# Side-chain changes in a minibinder against a bacterial response regulator domain

The target is a bacterial response regulatory domain-containing protein, and the sequence used here may represent a single domain of it.

Target sequence: MLKLIHVEDDADIREIAKMSLDLAGDFEVVQCDCGEDALEKVQDYTPDVILLDMMMPGMTGRQTLEEMRKLPHLADVPAIFMTARAQHAEIEELRNVGAADVISKPFDPMSLADQIKNAIRK

The binder is a helical minibinder of 74 residues, with this starting sequence: MSERRRRLREALREGFEEFMRRVEERGLEEFAGKPLSSPREKEDPERAGIVKREFRRMAEKVARRFEEIEEEFR

The site on the target combines a helical surface, including Asp12, Ile13, Ile16, Met19 and Leu23, with loop residues such as Asp10, Met55 and the stretch from Lys105 to Met110. It is largely hydrophobic, with some charged groups, and the starting binder meets it mainly through helices 1 and 3. All structures and binding outcomes here are computed predictions, with no measurements behind them. Each design modifies the running best, initially the starting sequence, and is compared with it.

## Phe66→Leu

The Phe66→Leu variant shows reduced predicted binding to the target. In helix 3, Phe66 lies against target Met19 and Leu23, whereas the smaller leucine reaches only Met19. Binder Leu12 also loses its contact with target Ile16. Thinner hydrophobic coverage of the target helix may explain the loss in this background, and phenylalanine stays.

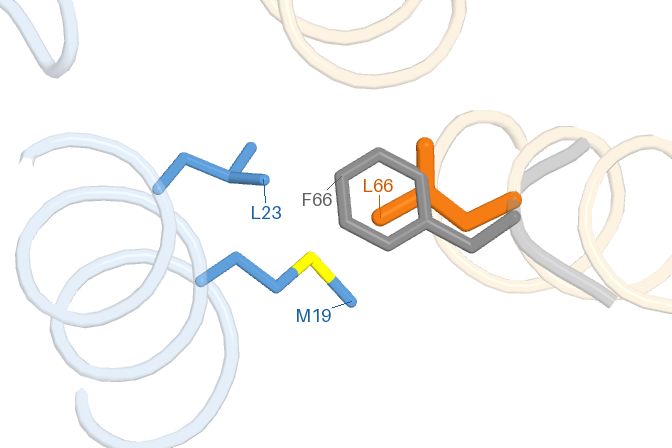
Phe66→Leu beside target Met19 and Leu23, with the old side chain in gray, the new one in orange and target residues in blue. In every panel, a dashed line is a polar contact in that particular model; some don't hold up in repeat predictions, and the text doesn't count them.

## Arg9→Pro and Arg40→Pro

Together, Arg9→Pro and Arg40→Pro hurt predicted binding severely. Arg9 in helix 1 rests against target Leu23, while Arg40 in helix 2 has no consistent target partner. The variant cannot be placed reliably on the target and is dropped. Proline lacks the backbone amide hydrogen that helices use, so either change could disturb the fold.

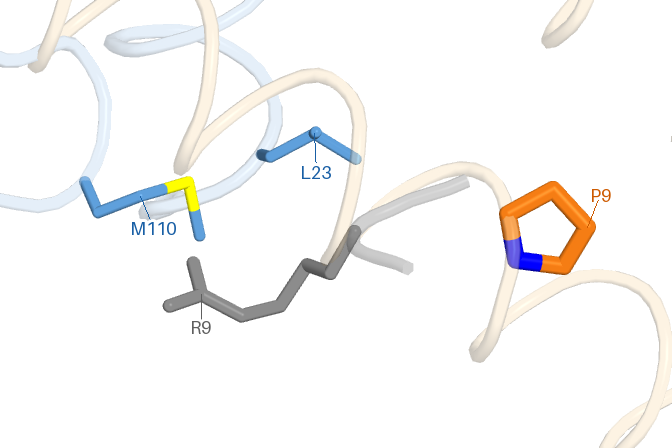
Arg9→Pro near target Leu23 and Met110, with the variant overlaid on the earlier design's pose.

## Phe16→Arg and Arg56→Val

In the modelled complex, the variant with Phe16→Arg and Arg56→Val binds far less favorably than the running best. Phe16 in helix 1 covers target Asp108 and Pro109, and Arg56 in helix 3 forms a salt bridge with target Asp12. With both replaced, no dependable binding arrangement emerges. Losing the ring, the charge pair or both could be responsible, and neither change is kept.

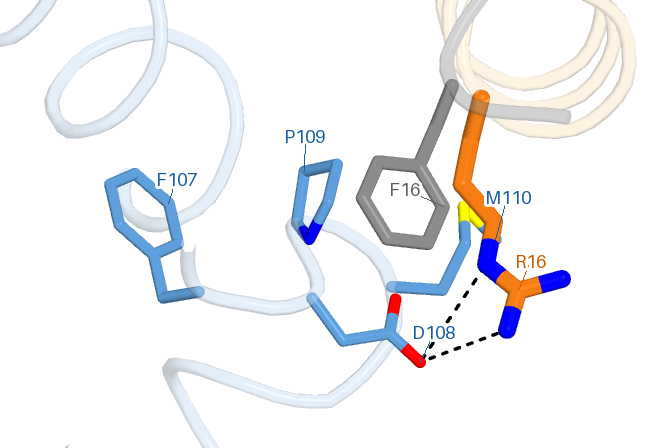
Phe16→Arg with target Phe107, Asp108, Pro109 and Met110.

## Arg5→Ile

The Arg5→Ile variant, set against the running best, is predicted to be a roughly equivalent binder. Arg5 in helix 1 donates a hydrogen bond to the backbone of target Leu23, a residue that isoleucine only grazes. The bond therefore appears to contribute little, and the change is not adopted.

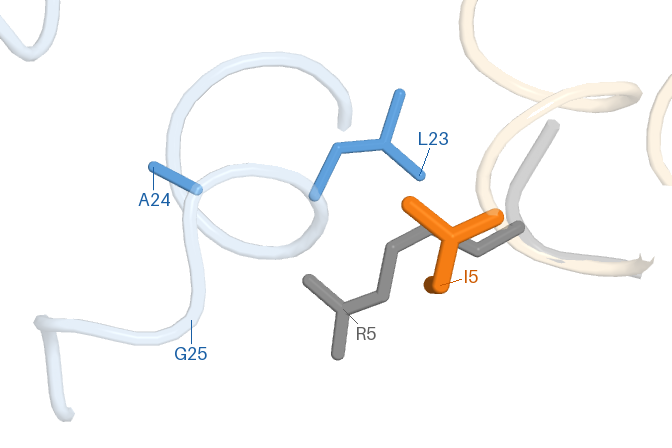
Arg5→Ile near target Leu23, Ala24 and Gly25.

## Arg13→Leu

Introduced into this binder, Arg13→Leu is a neutral change for predicted binding. Either side chain at this helix 1 position leans against target Met110, which suggests that the contact uses arginine's hydrocarbon stem more than its charge. The starting sequence remains the running best.

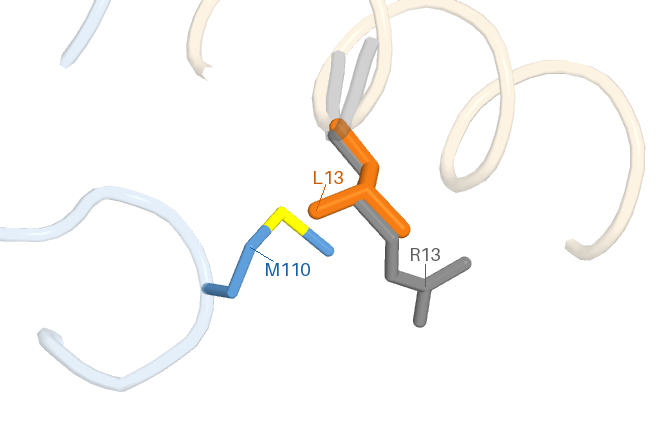
Arg13→Leu beside target Met110.

## Phe55→Tyr

If the binder undergoes Phe55→Tyr, its complex with the target is expected to form more readily. Phe55 in helix 3 contacts target Asp12, Ile13, Ile16 and Pro106. Tyrosine retains Asp12 and Ile13, while binder Phe16 gains target Phe107. A ring bearing a hydroxyl may suit this border between polar and hydrophobic surface, though the contacts do not clearly explain the gain. Tyr55 is carried forward.

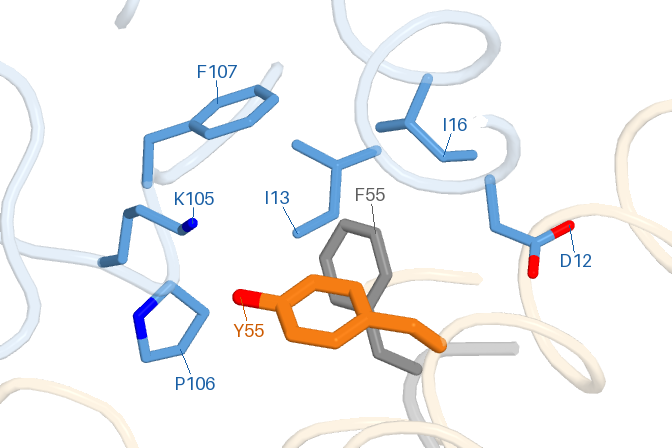
Phe55→Tyr among target Asp12, Ile13, Ile16, Pro106 and Phe107.

## Arg5→Glu and Glu41→Ala

The variant with Arg5→Glu and Glu41→Ala shows greatly improved predicted binding. Position 5 only brushes target Leu23 before and after, and position 41 in helix 2 has no persistent target contact in either form.

The differences lie elsewhere. Binder Met20 meets target Pro106, the binder's Gly33 backbone hydrogen-bonds to target Lys105, and binder Lys34 forms a salt bridge with target Glu8. Meanwhile, binder Leu12 and Phe66 lose target Ile16 and Leu23, respectively. The benefit may be indirect, through charge balance or helix positioning, and cannot be assigned to either change alone. Both are carried forward.

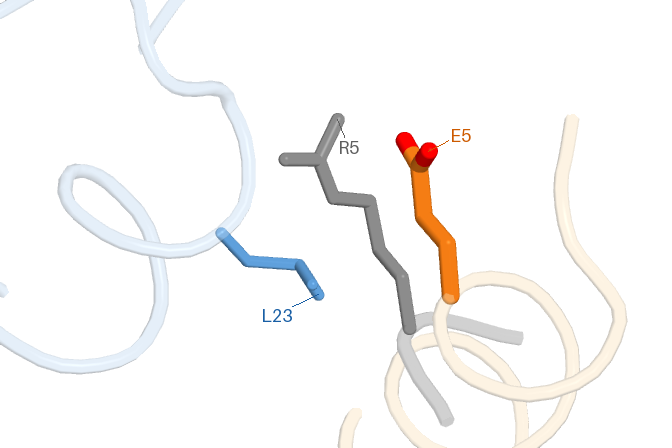
Arg5→Glu near target Leu23.

## Glu5→Lys and Phe19→Arg

Evaluated as a pair, Glu5→Lys and Phe19→Arg sharply hurt computed binding. These helix 1 residues start with only glancing contacts, to target Leu23 and Pro106 respectively, yet the variant has no well-defined position on the target. Added positive charge, or the loss of a ring that supports the binder's fold, is a possible cause. Neither change is kept.

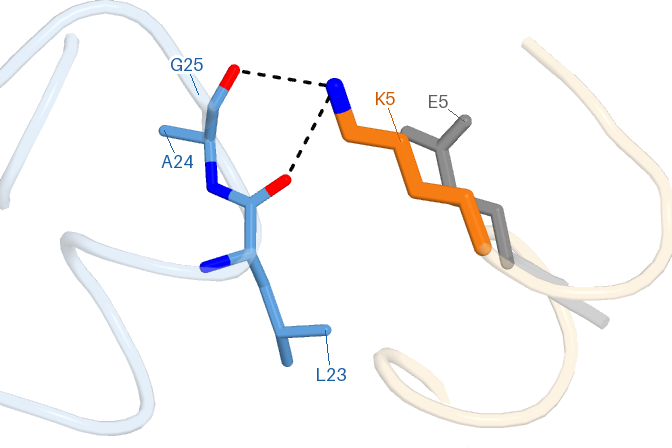
Glu5→Lys with target Leu23, Ala24 and Gly25.

## Leu12→Asn

In the modelled complex, the Leu12→Asn variant binds far less favorably than the running best. Leu12 in helix 1 spans target Ser20, Pro109 and Met110, bridging the helical and loop parts of the site. With asparagine, the binding mode becomes uncertain. A polar amide is probably costly to bury on this mostly nonpolar surface, and leucine stays.

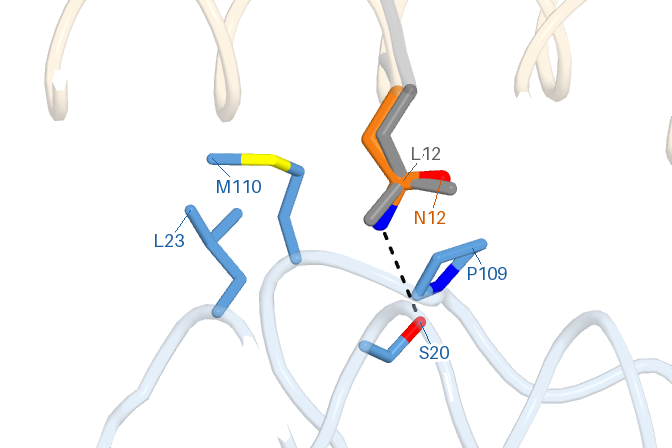
Leu12→Asn with target Ser20, Leu23, Pro109 and Met110.

## Tyr55→Glu and Met58→Ile

Set against the running best, the variant with Tyr55→Glu and Met58→Ile is predicted to be a much weaker binder. Glu55 preserves tyrosine's contact with target Ile13 but brings a negative charge close to target Asp10. One helical turn away, Ile58 gives up methionine's contact with target Ile16.

Binder Gly33 and Lys34 also lose their links to target Lys105 and Glu8, and some new hydrophobic contacts elsewhere do not compensate. Charge repulsion and lost packing may both contribute, and the pair is dropped.

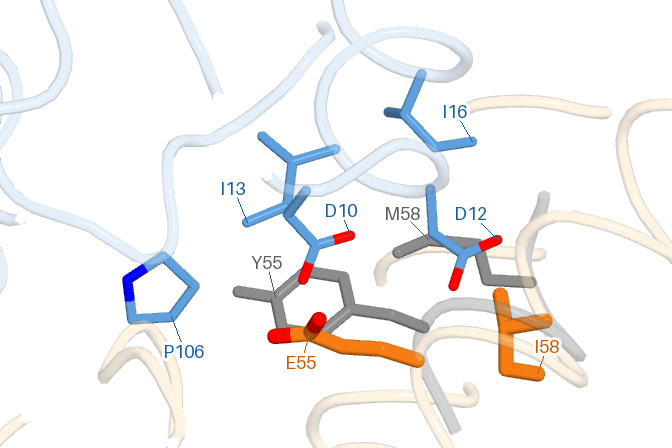
Tyr55→Glu and Met58→Ile near target Asp10, Asp12, Ile13 and Ile16.

## Lys34→Tyr and Tyr55→Trp

Introduced together, Lys34→Tyr and Tyr55→Trp are about neutral for predicted binding. In a binder loop, Lys34 forms salt bridges with target Glu8, Asp9 and Asp53, while Tyr34 finds no lasting partner. The larger Trp55 extends beyond target Ile13 to Ile16, Pro106 and Phe107. The changes may offset each other, or each may matter little. Neither is adopted.

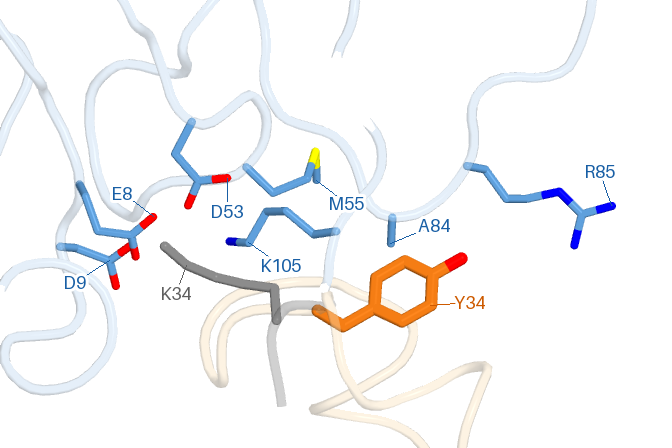
Lys34→Tyr with target Glu8, Asp9, Asp53, Met55 and Lys105.

## Arg56→Pro and Ala59→Lys

With Arg56→Pro and Ala59→Lys, the complex is expected to form far less readily. Pro56 still touches target Asp12 but cannot keep arginine's salt bridge. Lys59 retains alanine's contacts with target Asp12 and Ile16 and adds salt bridges to Asp12 and Glu15, while the binder loop loses its bonds to target Glu8, Asp9 and Lys105. Proline may distort helix 3, or lysine may crowd a space suited to alanine. Both changes are discarded.

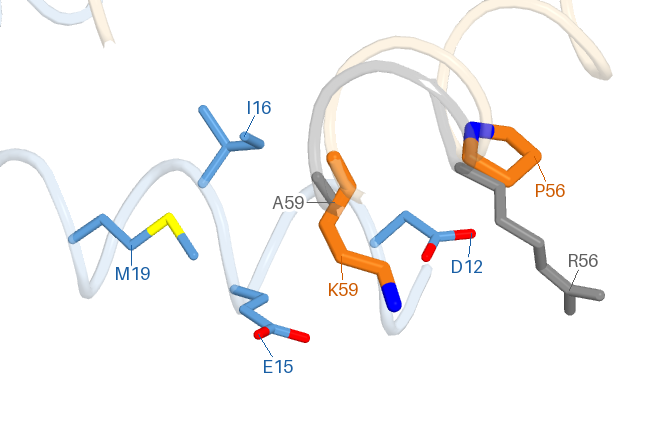
Arg56→Pro and Ala59→Lys opposite target Asp12, Glu15, Ile16 and Met19.

## Lys34→Asn and Met58→Trp

The variant with Lys34→Asn and Met58→Trp shows essentially unchanged predicted binding. Asn34 trades lysine's salt bridges for a hydrogen bond to the backbone of target Met55. Trp58 keeps the contact with target Ile16 and also reaches Pro109. Position 58 thus seems to have room for a large hydrophobic group, but the running best is retained.

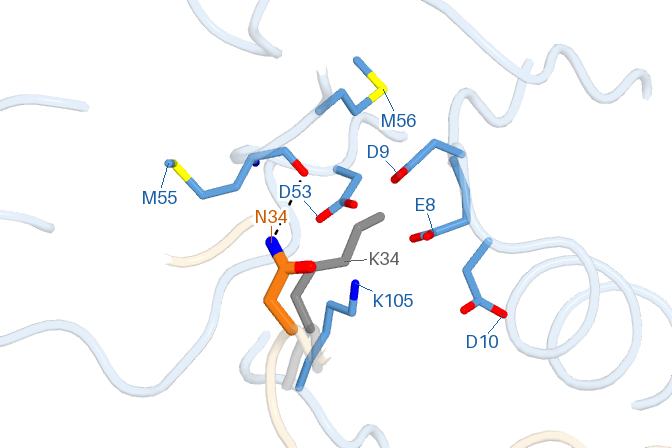
Lys34→Asn near target Glu8, Asp9, Asp53, Met55 and Lys105.

## Phe19→Tyr and Lys34→Leu

Evaluated together, Phe19→Tyr and Lys34→Leu help predicted binding. Tyr19, like phenylalanine, only skims target Pro106. Leu34 lightly touches target Ala84, giving up lysine's salt bridges but also removing a positive charge near target Lys105.

Elsewhere, binder Arg9 hydrogen-bonds to the backbone of target Leu23, binder Leu12 regains target Ile16, and binder Pro35 meets target Met55, although the binder's Gly33 hydrogen bond disappears. Relief of repulsion is not a sufficient explanation, since the designs with Tyr34 and Asn34 remove the same charge without a net gain. The credit belongs to the pair, and both are carried forward.

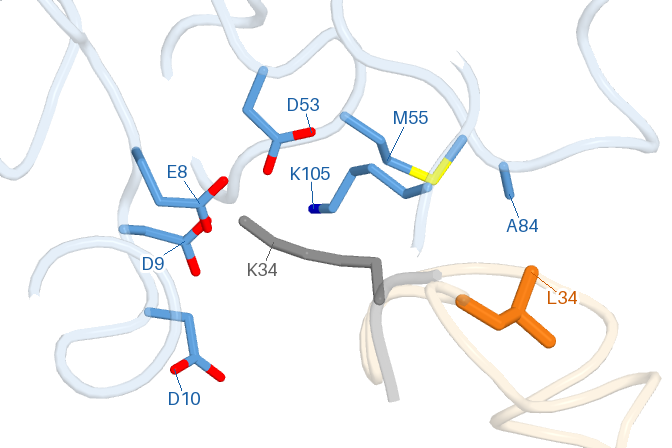
Lys34→Leu with target Glu8, Asp9, Asp53, Ala84 and Lys105.

## Tyr55→Met and Arg56→Asn

In the modelled complex, the variant with Tyr55→Met and Arg56→Asn binds less favorably than the running best. Tyr55 here sits against target Asp12, Ile13 and Ile16, whereas methionine makes only marginal contact with Asp12 and Ile13. Asn56 replaces the salt bridge to Asp12 with a hydrogen bond, and binder Lys52 pairs with that aspartate instead. Looser packing, the altered charge pairing or both may account for the decline, and neither change is kept.

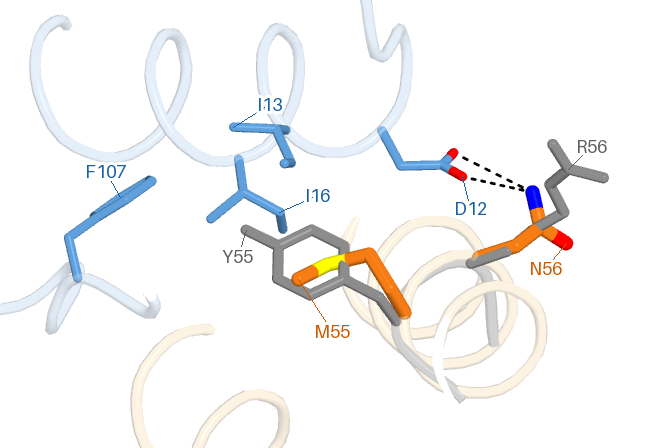
Tyr55→Met and Arg56→Asn beside target Asp12, Ile13, Ile16 and Phe107.

## Leu12→Phe and Arg13→Ile

Compared with the running best, the variant with Leu12→Phe and Arg13→Ile is predicted to be a far weaker binder. Leu12 fits among target Ile16, Ser20, Pro109 and Met110, with Arg13 alongside Met110. The variant yields no trustworthy bound structure and is dropped. Because position 13 tolerates leucine in the starting sequence, an oversized Phe12 is the likelier cause, although β-branched isoleucine could also weaken the helix.

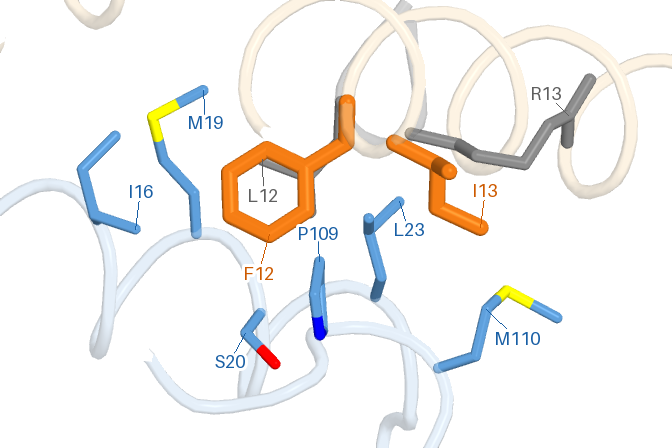
Leu12→Phe and Arg13→Ile with target Ile16, Ser20, Pro109 and Met110.

## Ser38→Ala and Phe66→Leu

Introduced into this binder, Ser38→Ala and Phe66→Leu are jointly about neutral for predicted binding. Loop residue Ser38 rests against target Met55, which alanine scarcely reaches. Leu66 again keeps target Met19 and loses Leu23, but this time binder Leu12 picks up Leu23. That compensation may explain the difference from Phe66→Leu alone, though the background and Ala38 also differ. The pair is not adopted.

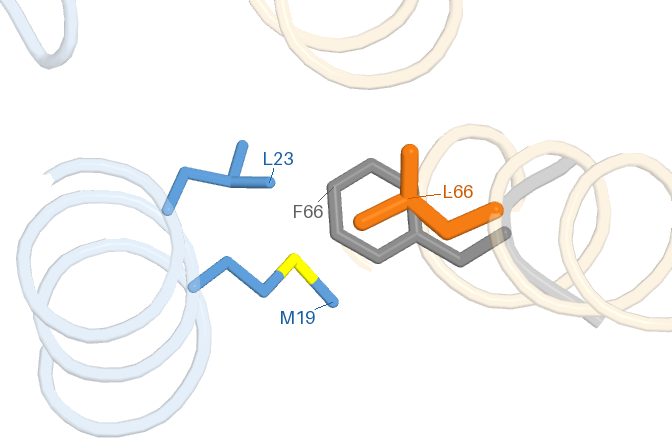
Phe66→Leu beside target Met19 and Leu23.

## The best design and what the target favors

The best design carries Arg5→Glu, Phe19→Tyr, Lys34→Leu, Glu41→Ala and Phe55→Tyr. It is predicted to bind far better than the start, and its interface is modelled with confidence.

Final sequence: MSERERRLREALREGFEEYMRRVEERGLEEFAGLPLSSPRAKEDPERAGIVKREYRRMAEKVARRFEEIEEEFR

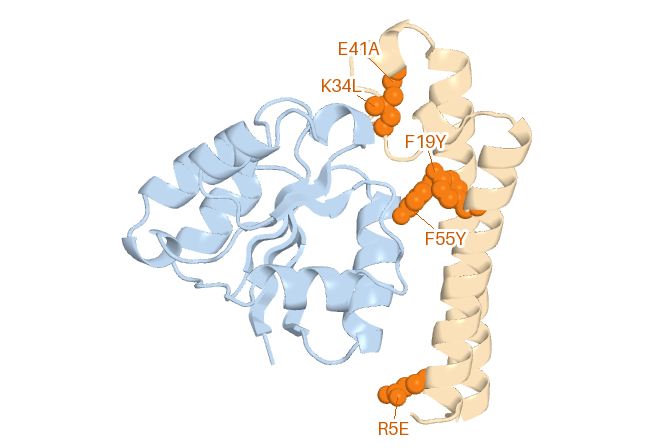
The final complex, with the target in pale blue, the binder in pale orange and side chains that differ from the start as orange spheres.

The predictions favor a hydrophobic face built from binder helices 1 and 3. On helix 1, this means a medium-sized aliphatic Leu12 between the target's helix and loop, an aromatic Phe16 over target Phe107 to Pro109, and a side chain at position 13 that offers hydrocarbon surface to target Met110. On helix 3, it means an aromatic residue at 55, with tyrosine best supported, and a positive Arg56 opposite target Asp12. Nonpolar residues at 58, 59, 62 and 66 cover target Ile16, Met19 and Leu23.

At the binder's periphery, the predictions favor Glu5 with Ala41 and Tyr19 with Leu34, each supported only as a pair, and salt bridges from position 34 appear dispensable. They disfavor polar asparagine at position 12. On the less direct evidence of paired changes, they also disfavor a bulky ring there, proline within the helices, and charged replacements for the aromatic residues at 16, 19 and 55.